# Fitting a minibinder to a Larkinella heavy metal sensor

The surface this binder covers is mostly helical, a patch of leucine, isoleucine and phenylalanine side chains interspersed with polar and charged ones. It belongs to a periplasmic heavy metal sensor from Larkinella, and the sequence shown may be a single domain of that protein.

Target sequence: MTQSLRDLFLRRLNQAFWLGLLMMLAGWGAWRFSRLATPPPISRPTHRIDREFRQLHLQSIASLDSSVNLLRQALTAQESETVLLNLTEQVRQQTQAVSLLSLSDPSFTEANPTDTRTALLDQCLEFRQLLLRKSPTPALSQHLAVFQSEVRHLHYRVAGN

The binder has 91 residues and meets this surface with its third and fourth strands and a helix.

Starting design: SNLILVFTVTIIVPLPDGGDPEDANSVRIDVYRDEDDDDEDPTATVKITLKFGGIIFRFQFEVDADDPDLREDFQAFAQRLADAMNAMQNA

This is the structural model for those sequences.
Amino acid sequence: MTQSLRDLFLRRLNQAFWLGLLMMLAGWGAWRFSRLATPPPISRPTHRIDREFRQLHLQSIASLDSSVNLLRQALTAQESETVLLNLTEQVRQQTQAVSLLSLSDPSFTEANPTDTRTALLDQCLEFRQLLLRKSPTPALSQHLAVFQSEVRHLHYRVAGN
Amino acid sequence: SNLILVFTVTIIVPLPDGGDPEDANSVRIDVYRDEDDDDEDPTATVKITLKFGGIIFRFQFEVDADDPDLREDFQAFAQRLADAMNAMQNA
């Protein structure tokens, strides 16, 4: 004769428990079947391949950081515009490699992977334009400092996974 | 030692409208085994060649070859790289 708040609460808890269990079993089962079934569209390689991919990803970020250092050193040494443009292109090419590996690395999940790809490549284009417009050295140095900070933050996030 | 090609995965990434097909981006993964490798822990040498934006990126590493799904795993891996290329060229 009494519908109690207790009965509704217990029913909701039981539903939440079973839904959570179902989601965990479905996720675990789908992951396991990717290893046993015919070649399906799989979102993740095996654990062993993931480790090697992550090492390549980290190496690409380290190479990019080194190229940024070379460009910053060339800027401080007041190297010619031709030298600075060549180093800028090297940084851009290495940023492309990092972006491809960041989007492809199954061990690296981002809530917004588009931001990693777009932000770094856009900053390379912005720096090139600043350089071609003869921007003052302090502005160029500031732009590279911000860029390198983001590269190192990416390194942290990939190394922490 | 001699490396024997076990399999190749190749994916061509279609260019956006108006692109020259000869300039298409691509992923190629070649997986090799050592001809003399009869150990309990066999290894495979993986060579990845990416063509993107007219630039060739090459990677090489070794993996344990005891995974029976190795071809399927690298097919999925190549598809992830191709999807990333498609997303980047359409940005």
């Amino acid at each position: 004769m009494t519908q109690s708040l207790r009965d509704l609460f217990l029913r909701r808890l039981n539903q939440a428990f079973w839904l959570g269990l179902l989601m965990m079993l479905a996720g675990w089962g789908a992951w396991r079947f990717s290893r046993l079934a015919t070649p399906p569209p799989i979102s993740r390689p095996t654990h062993r391949i993931d480790r090697e991919f992550r090492q390549l990803h980290l190496q690409s970020i380290a190479s990019l950081d080194s190229s940024v250092n070379l460009l910053r050193q060339a800027l401080t040494a007041q190297e010619s515009e031709t030298v600075l443009l060549n180093l800028t292109e090297q940084v851009r090419q290495q940023t492309q490699a990092v972006s491809l590996l960041s989007l492809s690395d199954p061990s690296f999940t981002e809530a917004n992977p588009t931001d990693t790809r777009t932000a770094l490549l856009d900053q390379c284009l912005e720096f090139r334009q600043l350089l071609l417009r003869k921007s003052p050295t302090p502005a160029l140095s500031q732009h590279l400092a911000v860029f390198q900070s983001e590269v190192r933050h990416l390194h942290y996030r990939v190394a922490g996974n | 030692s001699n490396l024997i090609l076990v399999f190749t995965v190749t994916i061509i990434v279609p260019l956006p409208d108006g692109g020259d097909p000869e300039d298409a981006n691509s992923v190629r993964i070649d997986v090799y085994r050592d001809e003399d490798d009869d150990d309990e822990d066999p290894t495979a040498t993986v060579k990845i060649t990416l063509k993107f934006g007219g630039i060739i990126f090459r990677f090489q590493f070794e993996v344990d070859a005891d995974d029976p799904d190795l071809r399927e795993d690298f097919q999925a891996f190549a598809q992830r790289l191709a999807d990333a290329m498609n997303a980047m060229q359409n940005a």

All structures and binding effects described here are computed, and none has been measured. Each design adds one mutation to the best design so far and is compared with it.

## Design 1

Problem: What does proline in place of Arg80 do in the binder's helix?

Solution: It causes a large predicted loss. Arg80 hydrogen-bonds to the backbone of target Ser104 and rests against target Pro106. Proline cannot donate that bond and may also distort the helix, though the variant has no reliable pose to confirm this.

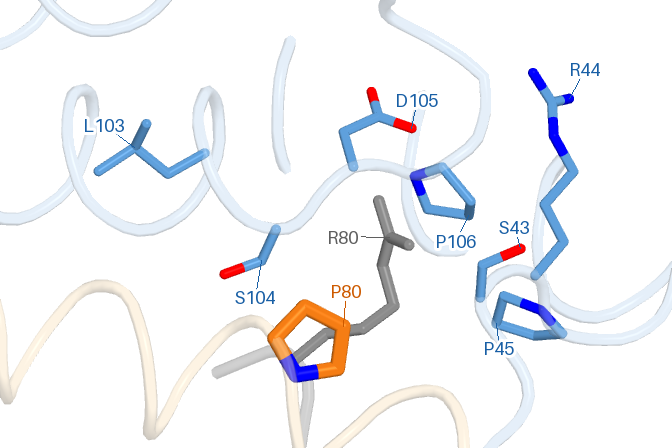
Proline (orange) in place of Arg80 (gray), overlaid on the earlier pose near target Ser104 and Pro106 (blue). Dashes in these pictures mark polar contacts in a single prediction; a bond that most other predictions lack is treated as absent in the text.

## Design 2

Problem: How does the binder fare with glycine in place of Arg80?

Solution: Predicted binding is greatly reduced, and the binder's placement is uncertain. Glycine has no side chain to reach target Ser104 or Pro106, and its flexibility may loosen the helix.

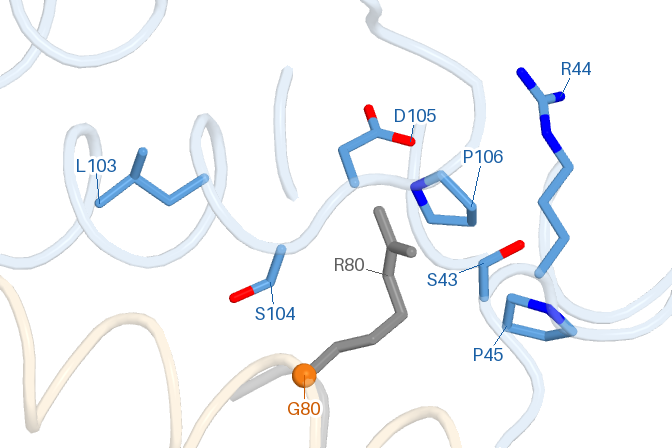
Glycine in place of Arg80, overlaid on the earlier pose beside target Ser104 and Pro106.

## Design 3

Problem: What follows from glutamine, a polar residue comfortable in helices, in place of binder Arg80?

Solution: The predicted loss is again large, with no dependable pose. Helix disruption alone is therefore an unlikely explanation at this position. Arginine's reach toward target Ser104, or its charge, probably matters.

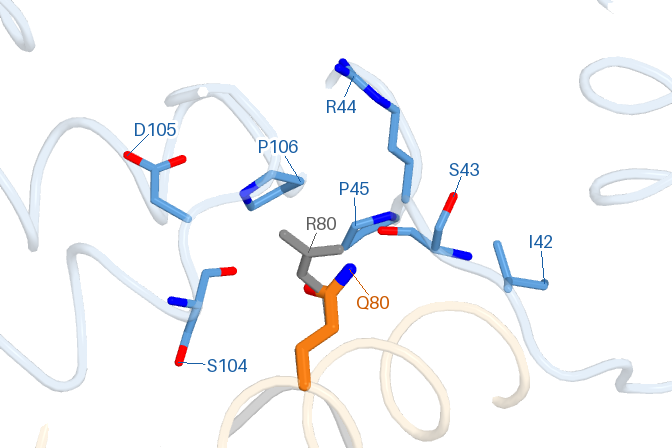
Glutamine in place of Arg80, set on the earlier pose near target Ser104, Asp105 and Pro106.

## Design 4

Problem: One turn along the binder's helix, what is the effect of leucine in place of Ala84?

Solution: Predicted binding falls sharply. Alanine sits against target Leu103, where a larger side chain may not fit. Crowding is only an inference, since the variant cannot be placed with confidence.

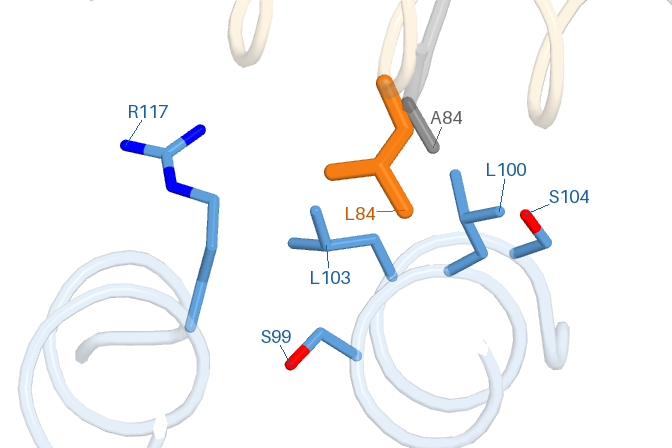
Leucine in place of Ala84, overlaid on the earlier pose by target Leu100 and Leu103.

## Design 5

Problem: How does the binder's helix respond to methionine in place of Leu81?

Solution: The result is a predicted loss. Leucine touches target Phe53 and Ser104, and its branched shape may fill that space better than a flexible methionine does. The new pose is too uncertain to tell.

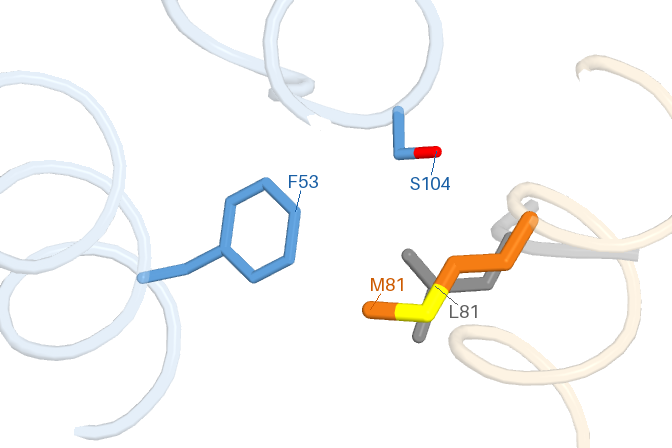
Methionine in place of Leu81, with target Phe53 and Ser104.

## Design 6

Problem: Near the end of the binder's helix, what comes of alanine in place of Met88?

Solution: Predicted binding is reduced. Methionine lies across target Ser99, Leu100 and Leu103, whereas alanine keeps no lasting contact and the binder shifts. A methyl group seems too short to cover this largely hydrophobic patch.

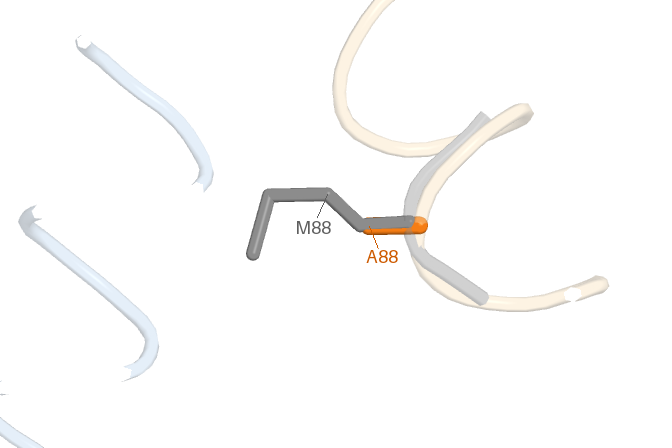
Alanine in place of Met88, with the old binder overlaid on the new pose and no target residue near enough to draw.

## Design 7

Problem: What happens with an aromatic residue, phenylalanine, in place of binder Arg80?

Solution: A large predicted loss follows, without a trustworthy pose. A ring could in principle lie against target Pro106, but it offers neither a positive charge nor a hydrogen bond to target Ser104. Bulk alone appears insufficient.

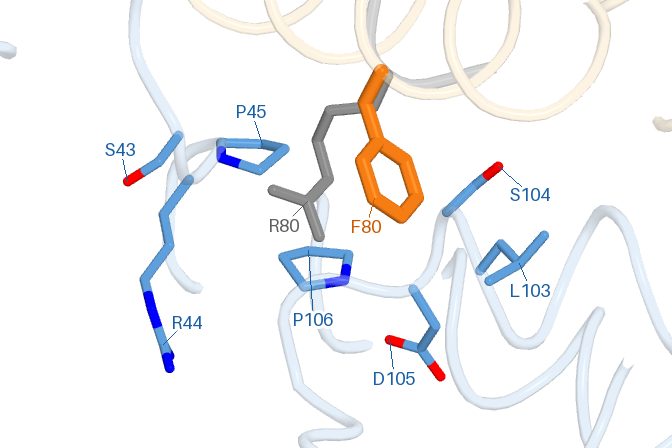
Phenylalanine in place of Arg80, set on the earlier pose near target Ser104 and Pro106.

## Design 8

Problem: On the binder's fourth strand, what does tyrosine in place of Phe57 do?

Solution: It brings a large predicted gain. The ring keeps its contact with target Ala97 and now also touches target Gln93, while hydrogen bonds form to that residue's backbone and to target Gln96. The added hydroxyl plausibly anchors the ring among these polar groups.

Elsewhere, the backbone of binder Phe52 bonds to target Gln96, and binder Val63 meets target Ile49 as binder Asp73 leaves it. This becomes the best design so far, and Tyr57 is carried forward.

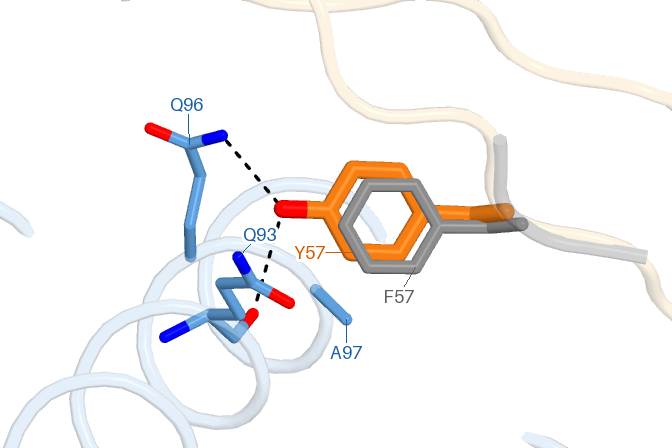
Tyrosine in place of Phe57, with target Gln93, Gln96 and Ala97.

## Design 9

Problem: With Tyr57 in the binder, how does leucine in place of Ala84 fare?

Solution: Predicted binding is greatly reduced, as before, and no reliable pose emerges. The change on the strand apparently makes no extra room where the helix meets target Leu103.

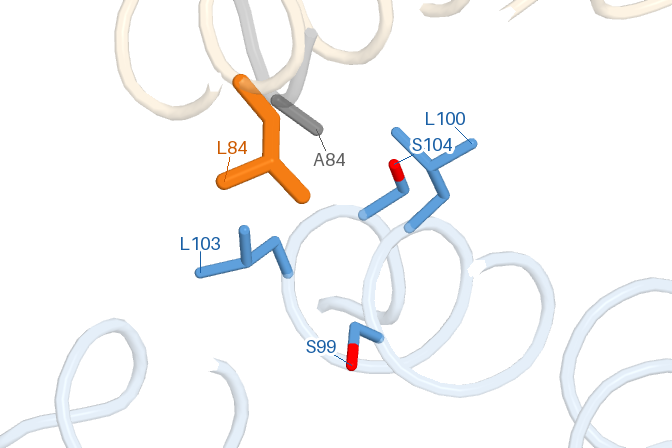
Leucine in place of Ala84, overlaid on the earlier pose near target Ser99, Leu100 and Leu103.

## Design 10

Problem: Early in the binder's helix, what is the effect of glutamine in place of Phe74?

Solution: This mutation gives a large predicted loss. Phenylalanine rests on target Ile49, but glutamine only grazes target Glu52. The binder shifts, separating its Phe52, Val63 and Asp64 from target Leu100, Ile49 and Arg48, respectively. New contacts, including a salt bridge from binder Asp67 to target Arg48, do not appear to compensate. A polar amide probably suits the isoleucine poorly.

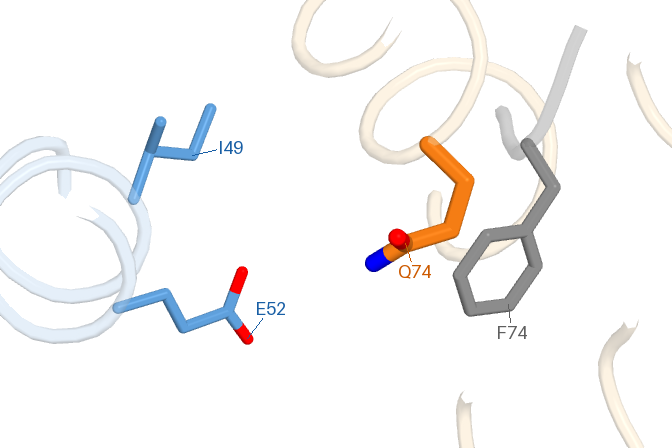
Glutamine in place of Phe74, with target Ile49 and Glu52.

## Design 11

Problem: At the same binder position, what comes of valine in place of Phe74?

Solution: Predicted binding is improved. Valine only brushes target Ile49, but the pose changes so that binder Phe61 reaches that residue and binder Arg80 gains packing and a backbone hydrogen bond with target Ser104. Some contacts go, including binder Leu81 with target Phe53 and the bond from binder Phe52 to target Gln96.

A smaller side chain that stays nonpolar may let its neighbors settle more favorably. Val74 joins Tyr57 in the best design so far.

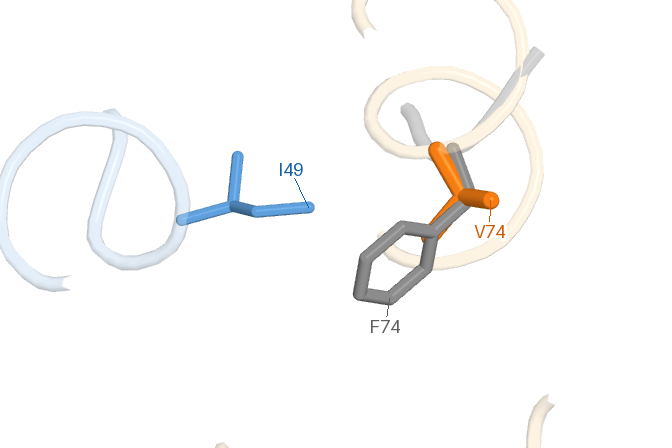
Valine in place of Phe74 beside target Ile49, with the old binder overlaid on the new pose.

## Design 12

Problem: How does histidine in place of Phe59 affect the binder's fourth strand?

Solution: The outcome is a predicted loss. Phenylalanine touches target Leu56 and Leu101, while histidine, in a shifted pose, retains only Leu56. Its smaller, more polar ring is probably a poorer partner for leucines.

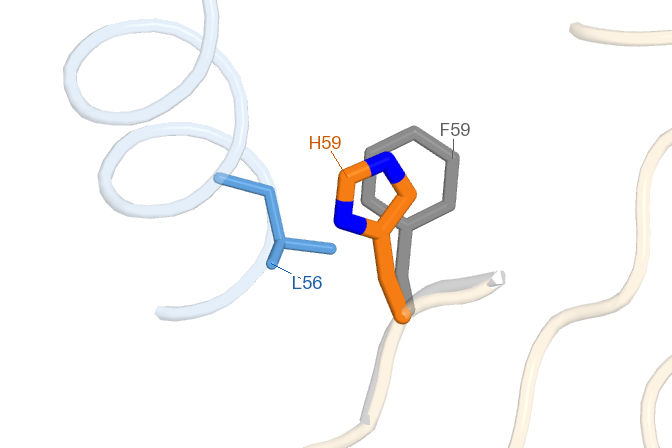
Histidine in place of Phe59 beside target Leu56, with the old binder overlaid on the new pose.

## Design 13

Problem: What about tyrosine in place of binder Phe59?

Solution: Predicted binding is essentially unchanged. Although the binder moves, tyrosine keeps contact with target Leu56 and Leu101. The six-membered ring seems to be what counts, and the hydroxyl gains no hydrogen bond to the target here. Phe59 stays.

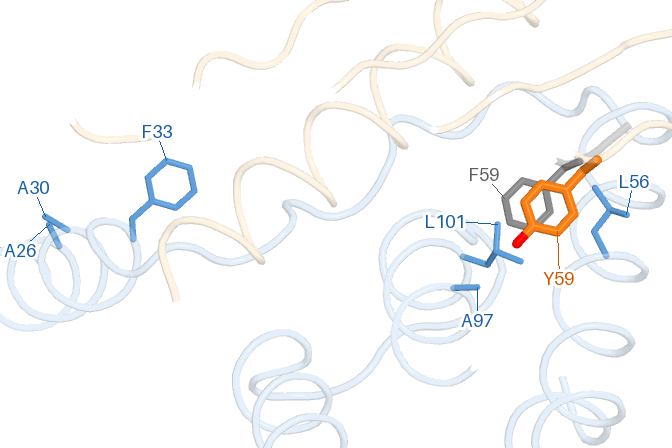
Tyrosine in place of Phe59, with target Leu56, Ala97 and Leu101.

## Design 14

Problem: What does leucine in place of Tyr57 do on the same binder strand?

Solution: Predicted binding drops steeply. Leucine still touches target Ala97 but gives up the packing against target Gln93 and Gln96 and the bond to the Gln93 backbone. The pose shifts, and binder Arg80 loses contacts with target Ser104. Since phenylalanine also does much worse than tyrosine here, a hydroxyl held out on a ring is the likely requirement.

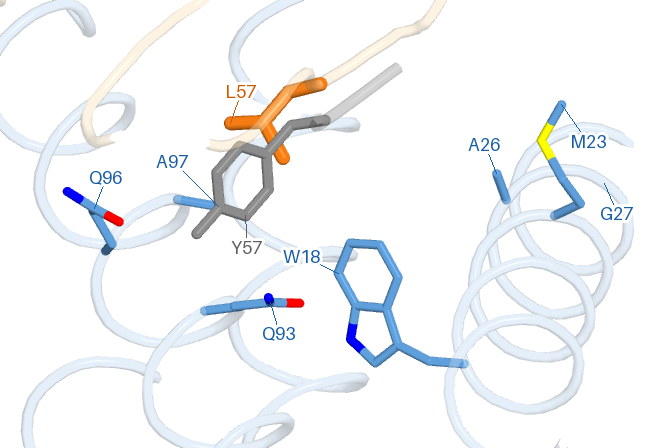
Leucine in place of Tyr57, with target Gln93, Gln96 and Ala97.

## Design 15

Problem: One residue along, how does the binder fare with histidine in place of Arg58?

Solution: There is no clear change in predicted binding. The pose moves, but neither side chain holds a consistent contact with the target. Strand residues alternate in direction, so this one probably points away from the surface its neighbors cover. Arg58 is kept.

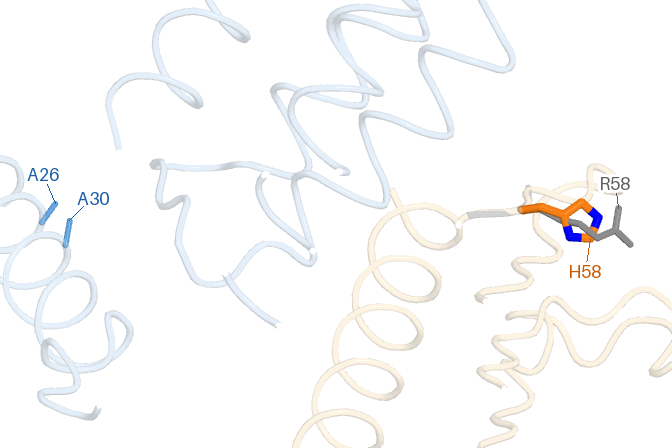
Histidine in place of Arg58, with target Ala26 and Ala30.

## Design 16

Problem: Within the binder's helix, what follows from tryptophan in place of Phe77?

Solution: The design shows a predicted gain. Tryptophan keeps the contacts with target Ile49 and Phe53, extends to target Ser104, Asp105 and Pro106, and hydrogen-bonds to target Asp50. Its broader ring and NH donor seem well matched to a hydrophobic patch with a polar rim.

As the pose adjusts, binder Ile48 and Phe61 reach target Phe53, and binder Phe52 regains its bond to target Gln96. Binder Phe59 leaves target Leu101, while binder Arg80 loses a salt bridge to target Asp50 and the bond from its own backbone to target Ser104. Trp77 is carried forward.

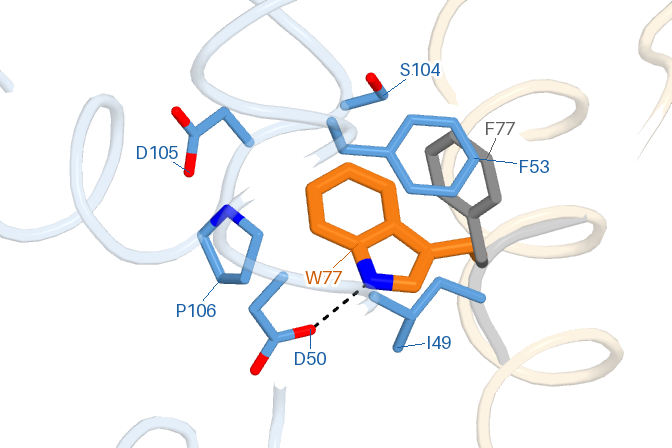
Tryptophan in place of Phe77 among target Ile49, Asp50, Phe53 and Pro106, with the old binder overlaid on the new pose.

## Design 17

Problem: On the binder's fourth strand, what is the effect of asparagine in place of Glu62?

Solution: Predicted binding stays about level. Glutamate only skims target Arg48 and Glu52, and asparagine skims Glu52 alone. Such marginal contacts probably contribute little, and Glu62 remains.

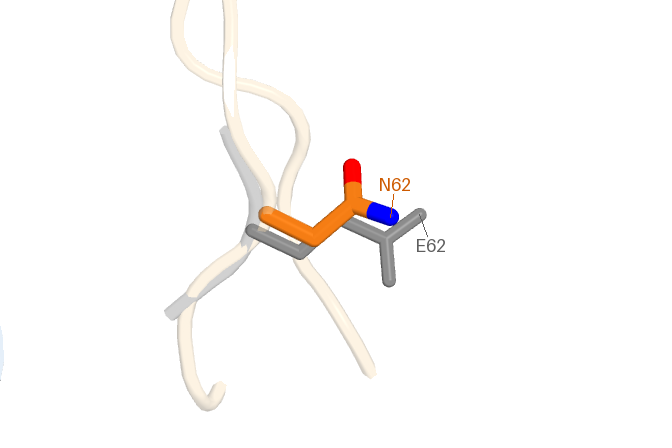
Asparagine in place of Glu62, with no target residue close enough to show.

## What this target wants from a binder

The best design overall is design 16, which carries tyrosine in place of Phe57, valine in place of Phe74 and tryptophan in place of Phe77. Its predicted binding is greatly improved over the start, and its interface is modelled with confidence.

Final design: SNLILVFTVTIIVPLPDGGDPEDANSVRIDVYRDEDDDDEDPTATVKITLKFGGIIYRFQFEVDADDPDLREDVQAWAQRLADAMNAMQNA

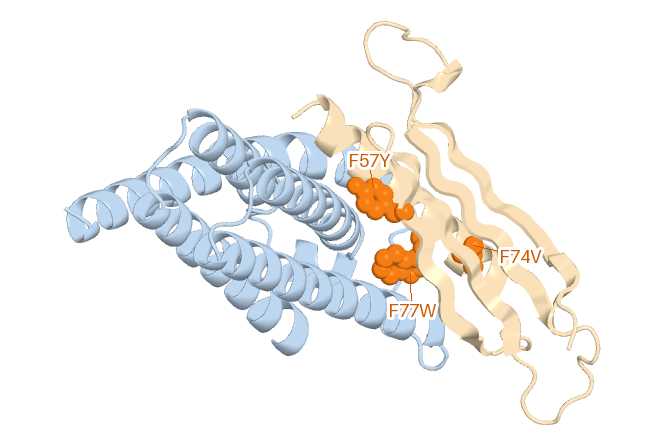
The final complex, with the target pale blue, the binder pale orange and the side chains that differ from the start as orange spheres.

On the binder's strands, the predictions favor aromatic residues. Tyrosine at position 57 both packs and hydrogen-bonds around target Gln93, Gln96 and Ala97. Position 59 accepts phenylalanine or tyrosine against target Leu56. Binder Phe52 and Phe61 extend the covered surface toward target Leu100 and Phe53, although no mutation tests them.

Along the binder's helix, the predictions favor a small nonpolar valine at 74 beside target Ile49, tryptophan at 77 spanning target Phe53 and Asp50, and arginine at 80, which still bonds to the backbone of target Ser104 in the final design. Leucine at 81, a compact alanine at 84 and a long methionine at 88 continue this face to target Leu100 and Leu103.

Binder positions 58 and 62 each tolerate the one mutation tried. The predictions argue against replacing binder Arg80, enlarging Ala84 to leucine, trimming Met88 or removing the hydroxyl of Tyr57. They also disfavor methionine at 81, histidine at 59 and glutamine at 74. Added polar groups appear to help where they find a partner on the target and leave the hydrophobic packing around them intact.